Changing an antibody interface against a Kurthia YopX domain protein

The starting design is an antibody Fv that sets both VH and VL against a YopX protein domain-containing protein from Kurthia. Every structure and outcome here is computed by structure prediction, and no binding has been measured. Residues are numbered sequentially along each chain.

Target: MGNYRTGDKVVIRKDLIIDKWYDGLVWCKWKEHLKHLDYAVIVDVYGDGIYMIENGWVISELMIHQDK

Starting design: VH: EVQLVESGGGVVQPGRSLRLSCAASGFTVSDYDMHWVRQAPGRGLEWVAVIRSSGGTTHYVDSVKGRFTISRDNSKNTLYLQMNSLRAEDTAVYFCASEGEDAGDTINYWGQGTLVTVSS VL: DIQMTQSPSSLSASVGDRVTITCRASQSIRFSLNWYQQKPGKAPNLLIFAARALHSGVPSRFSGSGSGTEFTLTISSLQPEDFAAYYCLQKFSYPYTFGQGTRLEIK

VH covers a short target helix: Y32, D33 and E99 surround target W30, while D31 and D105 form salt bridges with target K29 and K31. VH R52 pairs with target D19. In VL, F31, A50 and R52 gather around target Y46, and R30 and R52 pair with target D23 and D44.

The first mutant combines VH A103→S with VL R30→F, and predicted binding is reduced. VH A103 only grazes the target, but VL R30 binds both the side chain and backbone of target D23. Phenylalanine can do neither, which may explain why the mutant has no reliable pose.

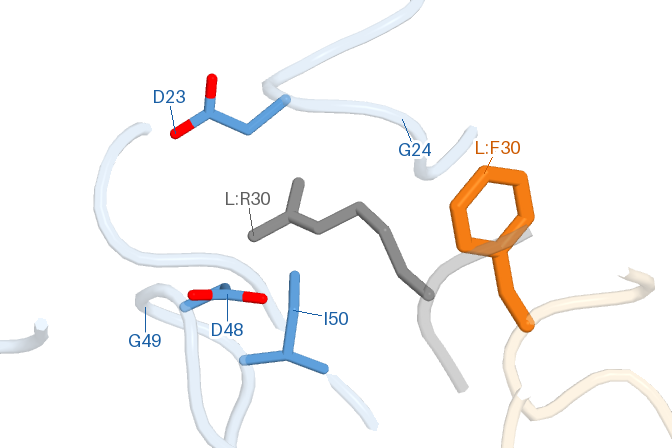
VL R30→F near target D23 and I50, with the old side chain gray, the new one orange and target residues blue. These views use one predicted model apiece and draw its polar contacts as dashes; the description keeps to bonds found in a majority of the models.

With VH G104→D and VL R30→H, the predicted effect is negative, and placement is again uncertain. Histidine is shorter than arginine and mostly neutral, so it is probably a poor partner for target D23. The aspartate also adds charge near target W30 and W57.

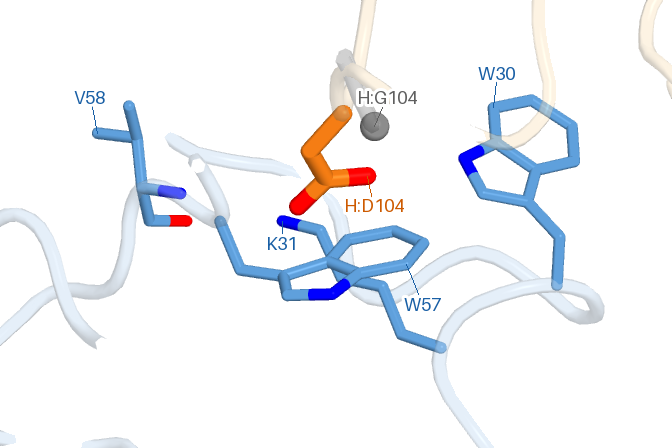
VH G104→D, overlaid on the earlier pose, near target W30 and W57.

Pairing VL R30→E with VL F31→M gives a predicted loss. No dependable pose emerges, but glutamate would plausibly repel target D23, and methionine gives up the ring that rests on target Y46 and I50.

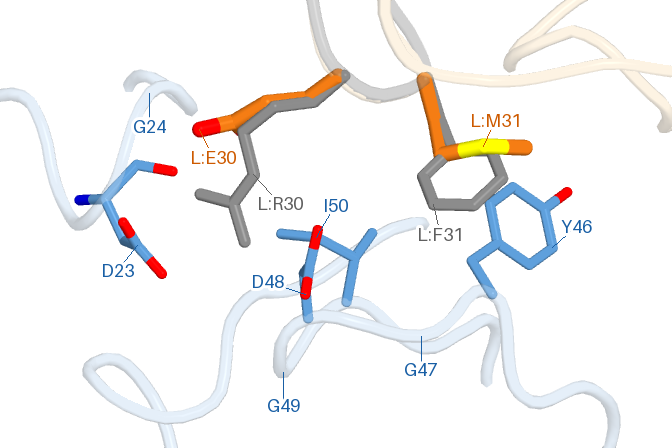
VL R30→E and F31→M, overlaid on the earlier pose, near target D23, Y46 and I50.

VH R52→P with VL F31→I leaves predicted binding essentially unchanged, and neither is kept. Isoleucine preserves the hydrophobic contact with target Y46 and I50. Proline loses the salt bridge to target D19, suggesting that this pair is dispensable.

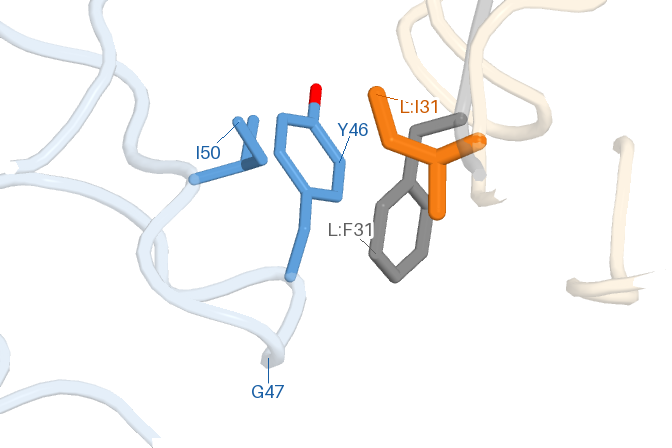
VL F31→I beside target Y46 and I50.

A mutant carrying VH S54→N, VH D105→E, VL R30→H and VL Y94→W scores below the running best. The original residues touch target I18, K31 and D23, while VL Y94 has no steady partner. The arginine is again a suspect, but the mutant cannot be placed reliably and the effects cannot be separated.

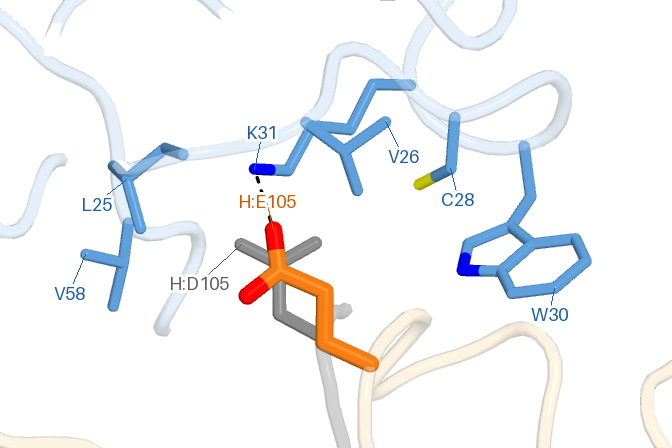
VH D105→E near target W30 and K31.

When VH S54→F accompanies VL R52→M, the modelled interface deteriorates. Methionine cannot reproduce the arginine's salt bridge to target D44 or its hydrogen bond to the target V45 backbone, and phenylalanine may crowd target I18. The pose is too uncertain to confirm either idea.

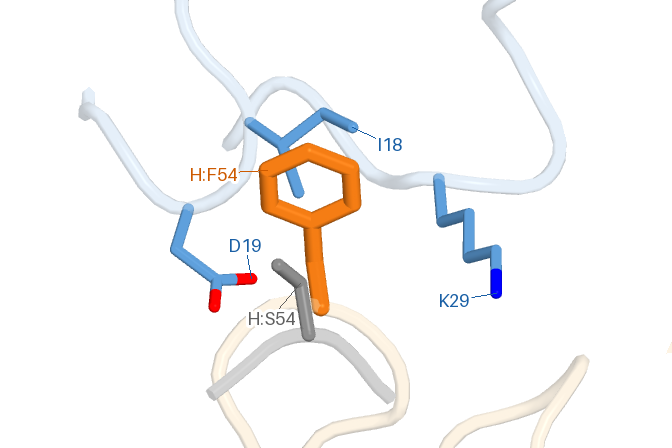
VH S54→F, overlaid on the earlier pose, near target I18 and D19.

VH D31→N together with VH S54→I reduces predicted binding. Asparagine removes the charge facing target K29, and isoleucine adds bulk beside target I18. Either could account for the lack of a settled pose.

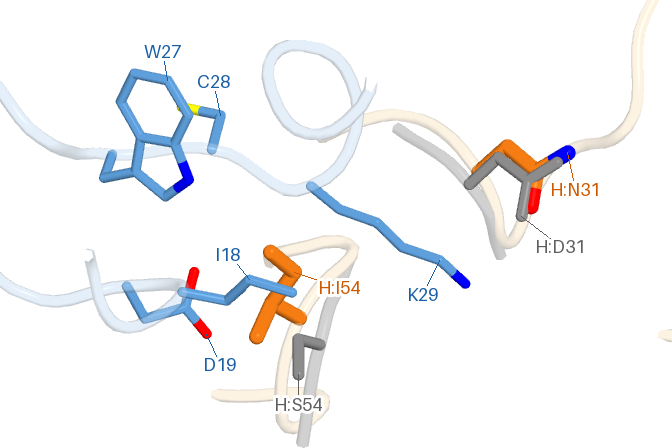
VH D31→N and S54→I, overlaid on the earlier pose, near target I18 and K29.

With VH R52→S, VH D105→I, VL K91→D and VL Y94→N, predicted binding is about the same. Salt bridges to target D19, K29 and K31 disappear, perhaps offset by new hydrogen bonds to target K29 and W30. Neither VL position makes a lasting contact. The starting design remains the running best.

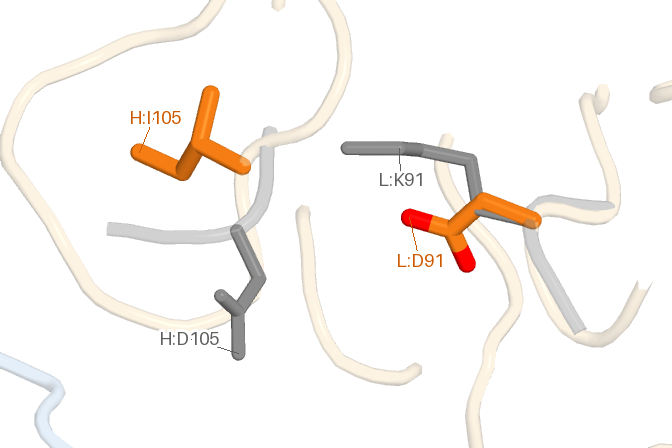
VH D105→I and VL K91→D, with the old binder overlaid on the new pose.

Combining VH E101→T and VH G104→S brings a large predicted gain. Threonine gives up the glutamate's faint contact with target W57, and serine only brushes target G56, but VH A103 now lies against target W57. These modest changes do not fully explain the gain, though replacing a flexible glycine may steady CDR-H3. Both mutations are carried forward.

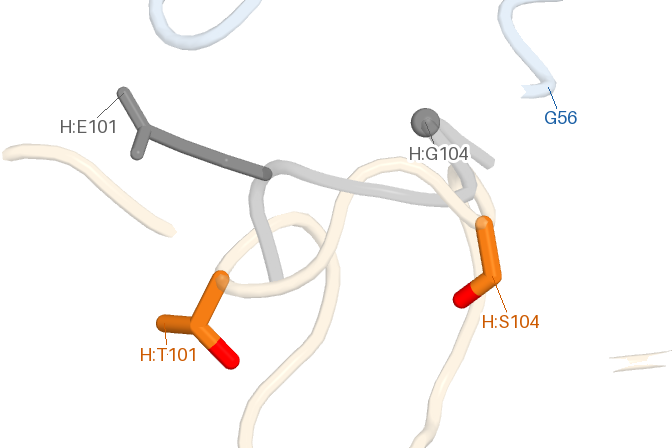
VH E101→T and G104→S with target G56, the old binder overlaid on the new pose.

On this background, VH S53→F plus VL R52→V scores far below the running best. Valine cannot supply the polar bonds to target D44 and V45, and phenylalanine may be too large for the serine's place against target K29. As with the earlier replacement of VL R52, no trustworthy pose is found.

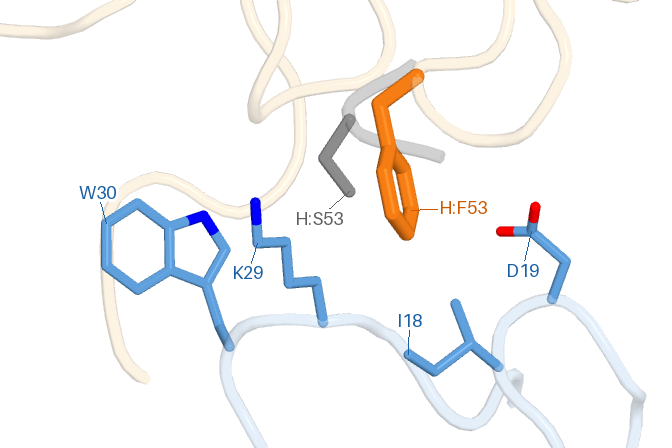
VH S53→F near target K29 and W30.

The predicted effect of VH E99→S with VL R30→I is strongly negative. Serine scarcely reaches target W30, and isoleucine loses the arginine's contacts with target D23 and I50. VL packing on target M52 also goes, so both chains appear to lose support.

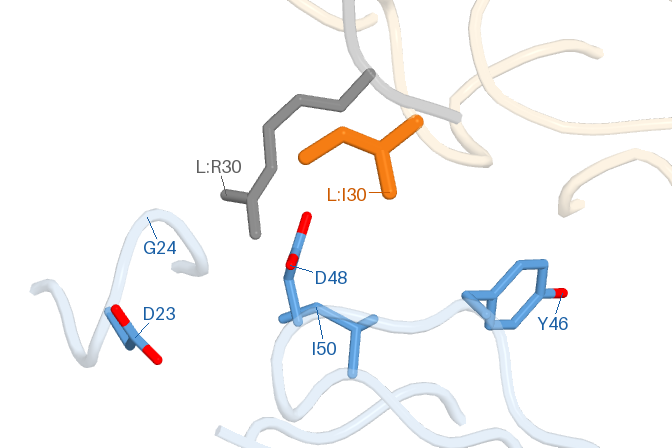
VL R30→I near target D23 and I50.

VH G100→S with the reversion VH S104→G greatly reduces predicted binding. Both positions touch the target only lightly before and after, yet VH A103 loses its packing against target W57. This supports a role for VH S104 in shaping the loop, although the accompanying mutation may also contribute.

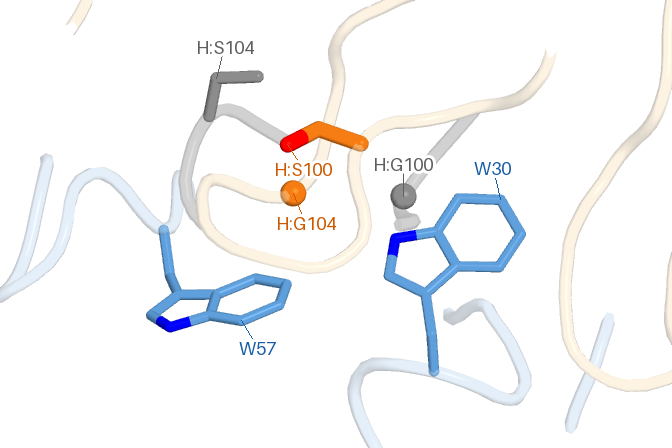
VH G100→S and S104→G near target W30 and W57, the old binder overlaid on the new pose.

The next mutant carries VH Y32→D, VH G100→P, VH D105→P and VL A51→I, and predicted binding is improved. In a shifted pose, VH D32 hydrogen-bonds to target W30 and VH P100 rests against it. VH P105 gives up polar bonds to target W30 and K31 and lies on target G56 and W57, while VL I51 reaches target Y46. Proline rings suit aromatic faces and may stiffen the loop, but no single mutation can be credited. All four enter the running best.

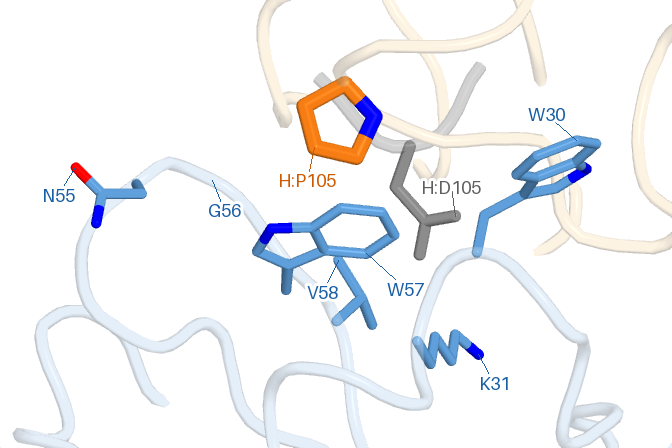
VH D105→P among target W30, K31, G56 and W57.

Adding VH D102→E and VH T106→L produces a predicted loss. Glutamate keeps the salt bridge to target K31 and adds a hydrogen bond to the target V26 backbone, while leucine meets target W57 more fully. VL A50 loses contact with target V58, but the contacts do not clearly explain the result.

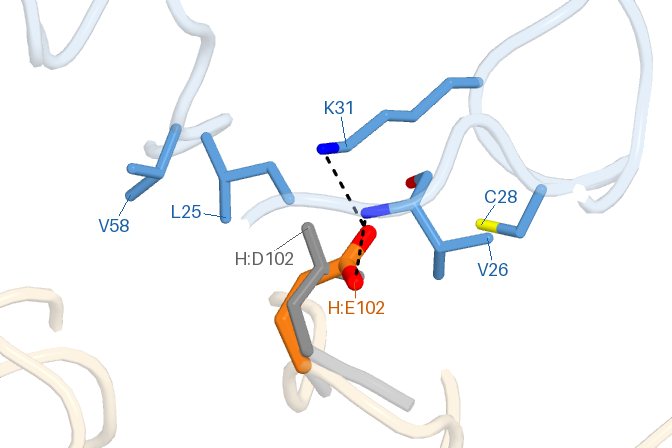
VH D102→E near target L25, V26 and K31.

When VH T106→L is paired with VL F49→Y, the modelled interface improves. Leucine now touches both target W30 and W57. The framework tyrosine, with its added hydroxyl, exchanges packing on target V58 for a hydrogen bond to the target G56 backbone. Elsewhere, VH D32 leaves target W30, and VH R52 trades target D19 for W21. Since the previous mutant also carries this leucine, its partner mutation seems to make the difference. Both mutations are kept.

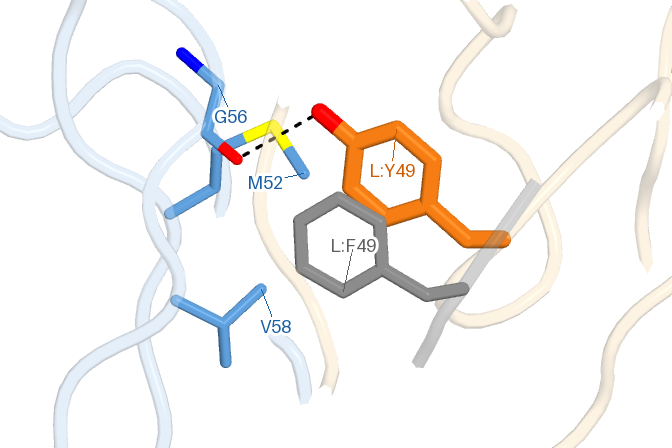
VL F49→Y near target M52, G56 and V58.

VH G55→N, VH L106→F, VL R30→D and VL A50→Y together give a large predicted loss. VL D30 loses the contacts with target D23, D48 and I50, probably because it is short and repelled by the two acids. VH F106 retains target W57 but not W30, and VH N55 finds no steady partner. The added contact of VL Y50 with target V58 evidently does not compensate.

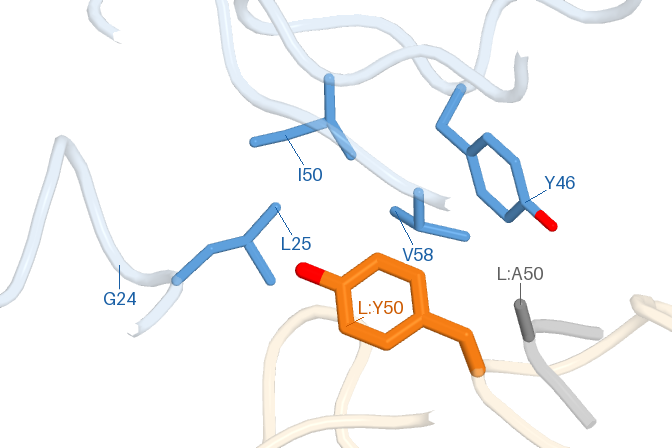
VL A50→Y near target Y46 and V58.

The overall best design scores far above the start in predicted binding and has a confidently modelled interface. It carries VH Y32→D, G100→P, E101→T, G104→S, D105→P and T106→L, with VL F49→Y and A51→I.

Final design: VH: EVQLVESGGGVVQPGRSLRLSCAASGFTVSDDDMHWVRQAPGRGLEWVAVIRSSGGTTHYVDSVKGRFTISRDNSKNTLYLQMNSLRAEDTAVYFCASEPTDASPLINYWGQGTLVTVSS VL: DIQMTQSPSSLSASVGDRVTITCRASQSIRFSLNWYQQKPGKAPNLLIYAIRALHSGVPSRFSGSGSGTEFTLTISSLQPEDFAAYYCLQKFSYPYTFGQGTRLEIK

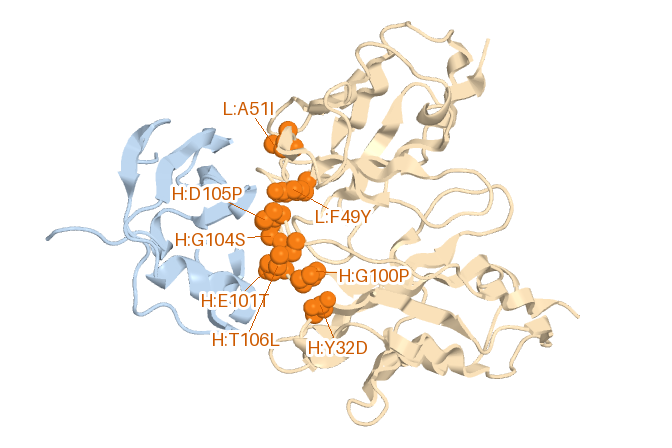
The final complex, with the target pale blue, the binder pale orange and side chains that differ from the start as orange spheres.

Against this target, the predictions favor arginines at VL 30 and 52, which pair with target D23 and D44 and also bind nearby backbone. Every mutant replacing either scores lower, though each carries other mutations too. Target Y46 and I50 suit hydrophobic partners: phenylalanine or apparently isoleucine at VL 31, with VL I51 adding cover on the target tyrosine. VL Y49 supplies a hydrogen bond to the target G56 backbone.

Around target W30 and W57, the predictions favor close packing by a largely uncharged CDR-H3, built from VH P100, T101, S104, P105 and L106. The starting VH salt bridges appear more replaceable than those of VL. The changes to avoid, all judged in combination, are removing either VL arginine, enlarging VH S53 or S54, lengthening VH D102 and restoring glycine at VH 104.